# Mutating a nanobody against a bacterial acetyltransferase

The target is ribosomal-protein-alanine acetyltransferase from Lactobacillales.

Target sequence: MKPVIEKMTQKSAVIVAQWHYPDEYSFYDMVADPEDYQELMDEEKRGDGYYQVTQSGMLIGFFVVEKTDRQEVVEVGLGMAPELTGQGNGLEFVKIILKYISRVTGSKKVLFDVAKFNIRAQKLYQKIGFEVVNYHEQKTNGGIYPFVLMAKSI

Starting nanobody, numbered sequentially: QVQLQESGGGLVQAGGSLRLSCTTSGFLSSVNIVSWFRQAPGEEREFVGAIMLLLGPTDYADSVKGRFTISRDNAKNTFYLQMNSLKTEDTAVYYCAAGNLRLDDEISDVGMDYWGQGTQVTVSS

The two are predicted to dock like this:
């Protein structure tokens, strides 16, 4: 059954807020960053950019689209349900999201800002056609951590 | 809940211009597209144009492309349909609608969750 992409509901936001990833990937838990958690949980603060992905009635993931200072370029964060990660689901998940973003934003380029430790995600994005743009440090999760900015024309 | 109210309809001569307004209330966070449709007497309701809310790209039916323009004024919670070079076949009740574009779906009235009451546009020869 094809996945369905929709604006995130409060019900799904509550579910995403409770997700826990194993080991080092707990870095991506919503509770690890109080500002992200508050933004997710408040419908007004979520605004226009939060989307859910469901399949067969089950929430399989989400993504967030953020504007950049260039109209044709968006930054995207995404996450799969923890039980689906590490099982070969990522390729199709990312591809369908990129198709949707292209349609609903008209953007020509997508940026992913990926934690440097997350080699699995970086390799997946390179396989899809993303290229490294730069390396930088980001204040998040109560600290400062190295990140890799990756980009793809869509 | 999103509520929509159209205004600006009226009588105009062919070749003229008219601007319709769609004033919104409530949080638009539940929708990602605002569309204009129209319906002439005895005809099916047809797509006119749409604006995607996040970055504002627009799309138009072939019959109005180049003549009609959709814009948004966030400060006034209002969407505009600027109609130029009007023809008698543009005579219709015009509706604004809001909803969510799904993957692979065409923009159609079936996909719209919220509708305004409509405003009459009459183009005389």
């Amino acid at each position: 059954m094809k996945p369905v992409i929709e604006k995130m509901t409060q019900k799904s936001a509550v579910i995403v807020a409770q997700w826990h990833y194993p080991d080092e990937y707990s870095f991506y838990d919503m509770v690890a960053d109080p500002e992200d958690y508050q933004e997710l949980m408040d419908e007004e603060k979520r605004g226009d950019g939060y989307y859910q992905v469901t399949q067969s009635g089950m929430l399989i993931g989400f993504f967030v689209v953020e504007k950049t200072d260039r109209q044709e370029v968006v930054e995207v964060g995404l996450g799969m349900a923890p039980e689906l990660t590490g099982q070969g689901n990522g390729l199709e998940f990312v591809k369908i999201i990129l198709k949707y973003i292209s349609r609903v934003t008209g953007s020509k380029k997508v940026l992913f800002d990926v934690a440097k430790f997350n080699i699995r995600a970086q390799k997946l994005y390179q396989k899809i056609g993303f290229e490294v743009v730069n390396y930088h440090e980001q204040k998040t999760n109560g600290g400062i951590y190295p990140f890799v900015l990756m980009a793809k024309s869509i | 809940q999103v509520q929509l109210q159209e205004s600006g309809g009226g009588l105009v001569q062919a070749g003229g211009s008219l601007r319709l307004s769609c004033t919104t209330s409530g949080f638009l966070s539940s929708v990602n597209i605002v569309s204009w449709f129209r319906q002439a007497p005895g005809e099916e309701r047809e797509f006119v144009g749409a604006i995607m809310l996040l970055l504002g790209p627009t799309d138009y039916a072939d019959s109005v492309k180049g003549r009609f323009t959709i814009s948004r004024d966030n400060a006034k919670n209002t969407f505009y349909l600027q109609m130029n070079s009007l023809k008698t076949e543009d005579t219709a009740v015009y509706y604004c609608a809001a909803g969510n574009l799904r993957l692979d779906d065409e923009i159609s009235d079936v996909g719209m969750d919220y509708w305004g009451q409509g405003t009459q546009v009459t183009v005389s020869s």

All structures and effects on binding here are a prediction model's guesses, presumably sensible but not measured.

## CDR1 and the area around target Lys7

The first variant is Val31→Leu, at a binder residue whose backbone hydrogen-bonds to target Lys7. It underperforms the starting design in silico. The model cannot place it confidently on the target. Leucine keeps the same backbone groups, so its longer side chain may disturb the loop that presents them.

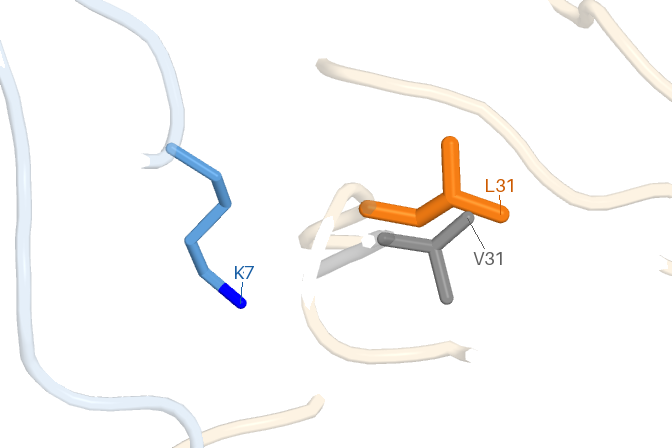
Val31→Leu beside target Lys7, with the old side chain in gray, the new one in orange and target residues in blue. The close-ups each come from a single predicted structure, whose polar contacts are dashed; the text follows the consensus of the predictions, so the two can differ.

Leu28→Tyr changes a residue that only grazes target Lys7 and Asp48. Computed binding goes down relative to the parent, the best design so far. No reliable pose emerges, and such light contacts do not explain the loss.

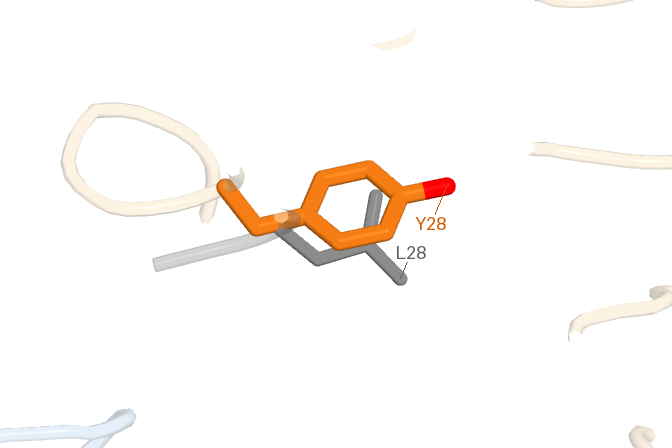
Leu28→Tyr laid onto the parent's pose, with no target residue near enough to draw.

Asn32→Glu + Asp105→Gln spans CDR1 and CDR3. Asn32 rests against target Lys7 and hydrogen-bonds to target Tyr51 and Tyr100, while the backbone of Asp105 bonds to target Arg103. The result is a large predicted loss, with the binding mode left uncertain. A longer, charged glutamate may fit poorly between the tyrosines, though either mutation could be responsible.

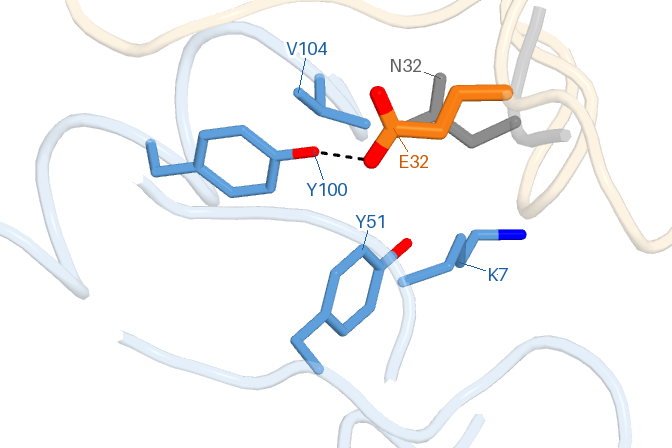
Asn32→Glu among target Lys7, Tyr51, Tyr100 and Val104.

Ser29→Glu replaces another residue whose backbone bonds to target Lys7. This variant scores far below the parent. It finds no convincing placement, perhaps because it brings bulk and negative charge near target Glu43 and Asp48.

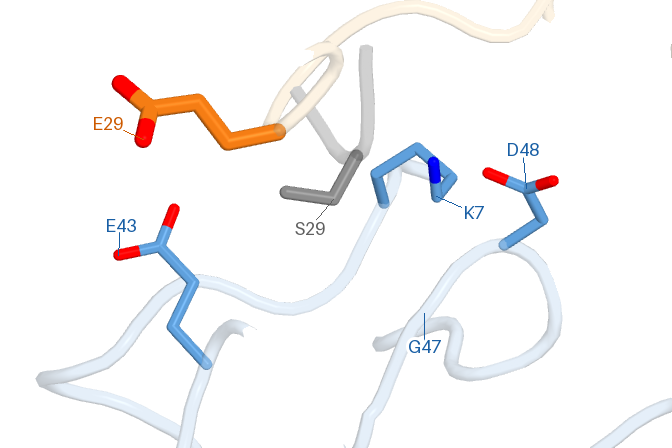
Ser29→Glu laid onto the parent's pose, near target Lys7, Glu43, Gly47 and Asp48.

## CDR3 and CDR2 along a target helix

Leu103→Glu alters a CDR3 side chain that lies against Lys99 and Tyr100 in a target helix. It is a predicted loss, and the pose becomes uncertain. An acid might pair with lysine, but leucine probably suits the aromatic ring and the lysine's hydrocarbon stem better.

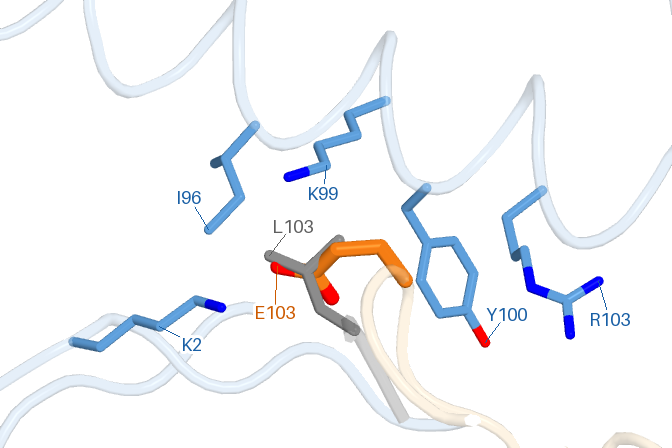
Leu103→Glu with target Lys2, Ile96, Lys99, Tyr100 and Arg103.

In CDR2, Leu55→Met swaps a residue nestled against target Lys67, Val74 and Thr105. The variant outperforms the starting design in silico and becomes the parent. Methionine touches the same residues, while binder Phe27 loses contact with target Glu44. The contacts offer no clear explanation, although a flexible, unbranched chain may settle more easily here.

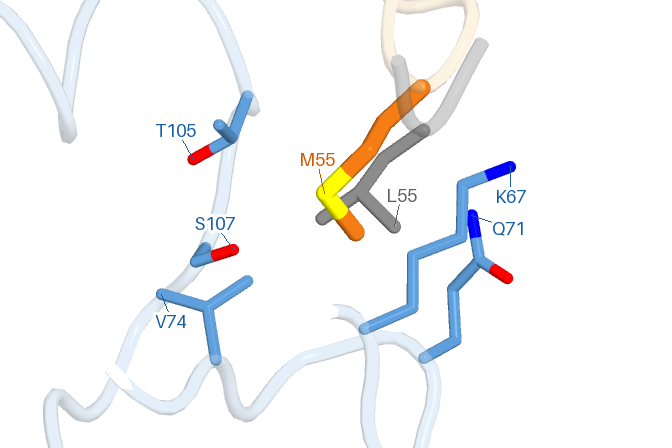
Leu55→Met against target Lys67, Gln71, Val74, Thr105 and Ser107.

Next comes Asp104→Glu + Ile107→Leu. Asp104 forms a salt bridge with target Lys99, and Ile107 brushes target Arg103. Computed binding drops. Glu104 lacks the bridge and only skims target Lys2 and Arg103, while Leu107 remains peripheral. New contacts from binder Phe27, Leu54 and Arg102 do not compensate. The missing bridge is a plausible cause, but neither mutation is tested alone.

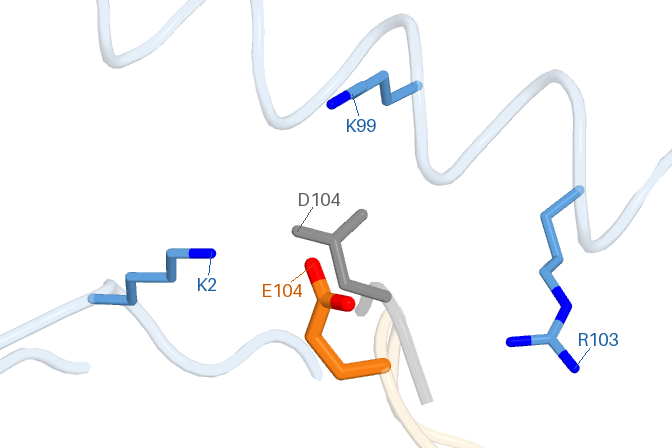
Asp104→Glu near target Lys2, Lys99 and Arg103.

In Met52→Leu + Asn100→Gln, the methionine sits on target Val104 and the asparagine scarcely reaches target Lys7. The pair brings a predicted gain, and both mutations carry forward. Leu52 stays on Val104, while Gln100 lies against target Glu6 and Lys7 and hydrogen-bonds to the Lys7 backbone. Binder Phe27 regains target Glu44, and the backbone of binder Leu103 bonds to target Arg103. Glutamine's extra reach may help, though the credit belongs to the pair.

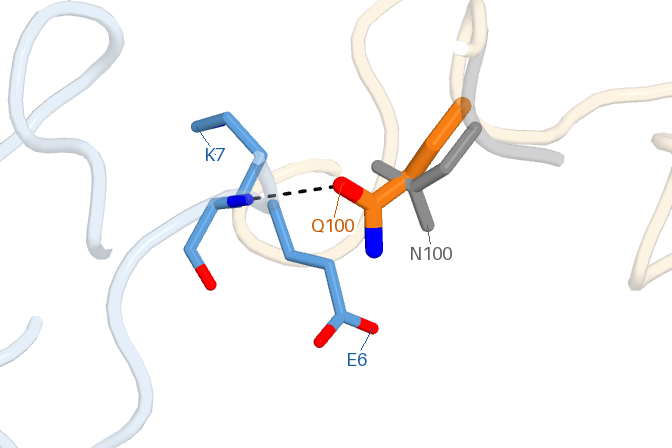
Asn100→Gln beside target Glu6 and Lys7.

## CDR1 and the CDR2 patch at target Val74

Ser29→Asn + Met55→Leu changes both loops. Ser29 now hydrogen-bonds to target Glu43 as well as Lys7, and Met55 covers target Lys67, Val74 and Thr105. Computed binding is about level, so the parent stays.

Asn29 keeps the Lys7 bond, bonds to the Glu43 backbone and touches target Gly47. Leu55 trades target Lys67 for Ser107. Nearby, binder Leu52 gains target Thr105 and binder Leu54 loses target Asp48. Since methionine scored above leucine earlier, the mutations may offset each other.

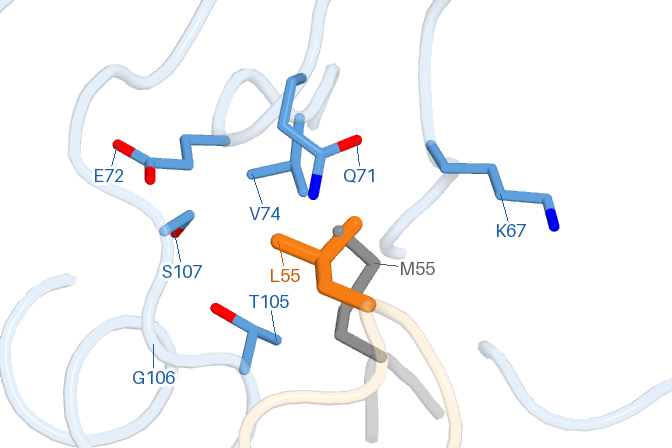
Met55→Leu amid target residues including Lys67, Val74, Thr105 and Ser107.

Ser29→Asn + Met55→Phe starts from those same serine and methionine contacts. It underperforms in silico. Asn29 retains only the Lys7 bond. Phe55 keeps methionine's partners and adds target Val65, but the backbone of binder Leu54 loses its bond to target Lys67. Only position 55 differs from the previous variant, which suggests that the rigid ring crowds the loop.

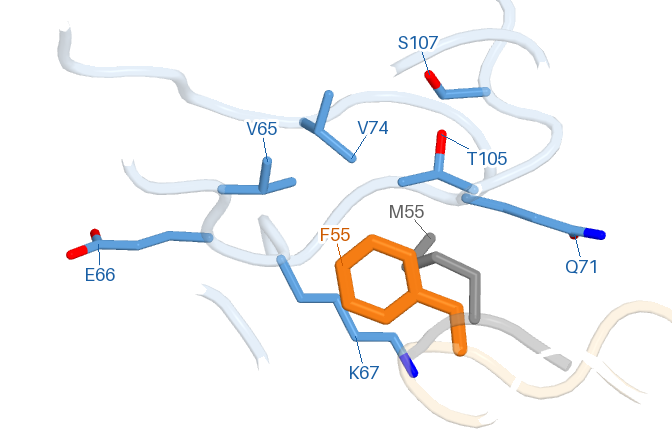
Met55→Phe with target residues including Val65, Lys67, Val74 and Thr105.

Leu52→Ile + Met55→Asn alters the leucine on target Val104 and the methionine over target Val74. Computed binding falls sharply. Ile52 still meets Val104, but Asn55 gives up methionine's packing and bonds through its backbone to target Gln71. Binder Leu54 now leans on target Lys67 and Thr105, losing its Lys67 hydrogen bond and its contact with target Asp48. A short polar residue probably covers this patch poorly, though isoleucine may contribute to the loss.

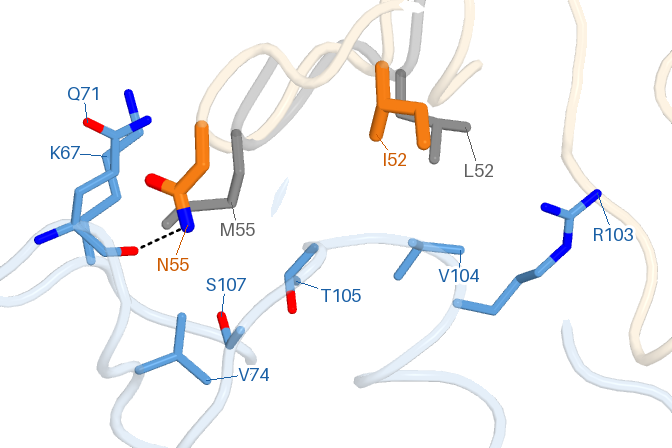
Leu52→Ile + Met55→Asn near target residues including Lys67, Gln71, Val74, Val104 and Thr105.

## Around target Tyr100 and Arg103

Asn32→Asp changes the amide that hydrogen-bonds to target Tyr51 and Tyr100. The predicted loss is large, and the model settles on no dependable pose. Aspartate is about the size of asparagine, so the negative charge or missing hydrogen-bond donor is the likely problem. That would also fit the earlier glutamate variant.

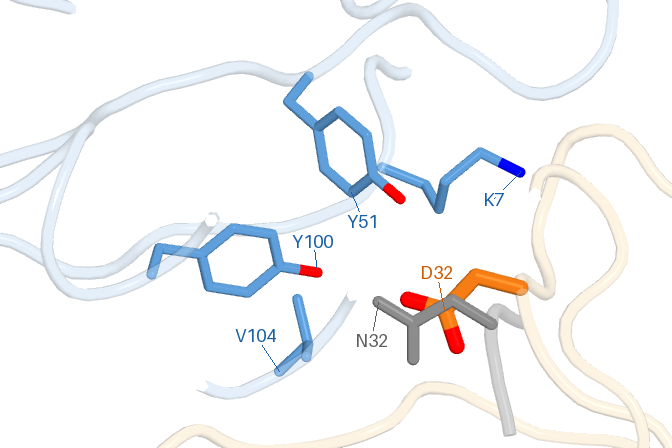
Asn32→Asp among target Lys7, Tyr51, Tyr100 and Val104.

Glu106→Asp shortens a CDR3 residue that has no lasting contact with the target. It scores above the parent and takes its place. Asp106 only just reaches target Arg103. The acid may sit more favorably near that positive charge, but so faint a contact does not establish the reason.

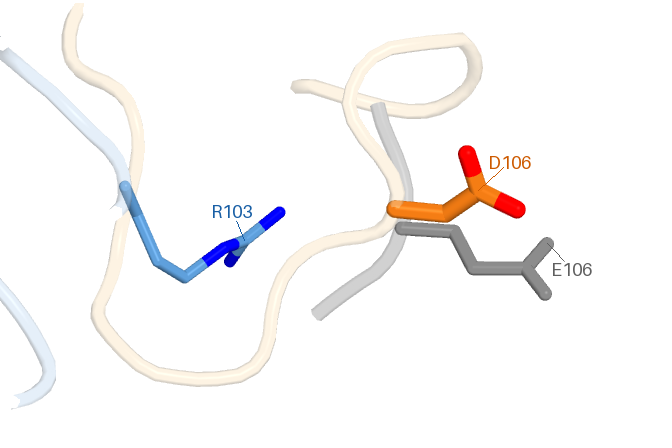
Glu106→Asp beside target Arg103.

## Loop contacts at target Thr105, Glu6 and Lys7

In Met55→Asn + Pro57→Lys, both original residues touch target Thr105, and methionine also meets target Lys67, Gln71 and Val74. The variant underperforms by a wide margin in silico.

Asn55 hydrogen-bonds to Gln71 and the Thr105 backbone but packs against Thr105 alone, and Lys57 moves to target Gly106. Several contacts elsewhere shift too. Polar bonds again seem a poor substitute for nonpolar coverage, although removing proline could also loosen the loop.

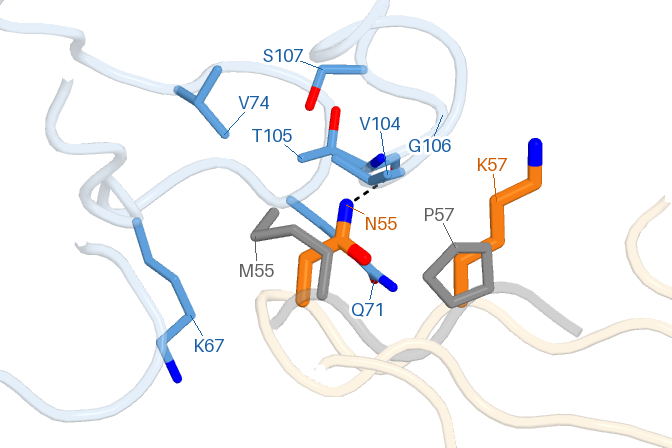
Met55→Asn + Pro57→Lys with target residues including Lys67, Gln71, Val74, Thr105 and Gly106.

Val31→Thr + Arg102→Ser replaces the valine whose backbone bonds to target Lys7, along with an arginine that packs and forms a salt bridge with target Glu6. The arginine's backbone also bonds to target Arg103. Computed binding goes down steeply, leaving no trustworthy pose. Serine cannot supply the salt bridge and threonine may unsettle CDR1, but their effects cannot be separated.

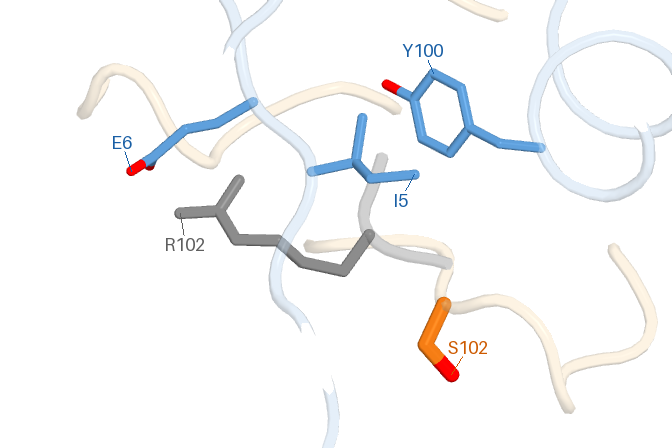
Arg102→Ser near target Ile5, Glu6 and Tyr100.

## The whole interface

The best design carries Met52→Leu + Leu55→Met + Asn100→Gln + Glu106→Asp. It far outperforms the starting nanobody in silico, and its interface is predicted with moderate confidence.

Its sequence: QVQLQESGGGLVQAGGSLRLSCTTSGFLSSVNIVSWFRQAPGEEREFVGAILLLMGPTDYADSVKGRFTISRDNAKNTFYLQMNSLKTEDTAVYYCAAGQLRLDDDISDVGMDYWGQGTQVTVSS

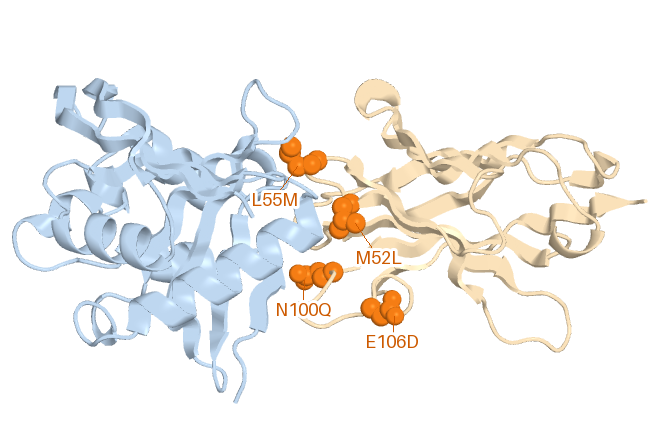
The final complex, with the target in pale blue, the binder in pale orange and the mutated side chains as orange spheres.

In CDR1, the predictions favor compact, uncharged residues: serine at 29 and valine at 31, whose backbones bond to target Lys7, and asparagine at 32 for target Tyr51 and Tyr100. In CDR2, they favor nonpolar side chains, with Leu52 on target Val104, Leu54 on target Val65, Pro57 on target Thr105 and a flexible methionine, or possibly leucine, at 55 over target Val74.

The favored CDR3 mixes chemistries. Gln100 reaches the backbone of target Lys7, and hydrophobic Leu101 and Leu103 lie along the helix. Arg102 pairs with target Glu6 and Asp104 with target Lys2 and Lys99, while the shorter acid is preferred at 106.

The predictions argue against acids at binder positions 29, 32 and 103, and against enlarging 28 or 31. With less certainty, because these mutations come in pairs, they also disfavor asparagine or phenylalanine at 55 and giving up the salt bridges at 102 and 104.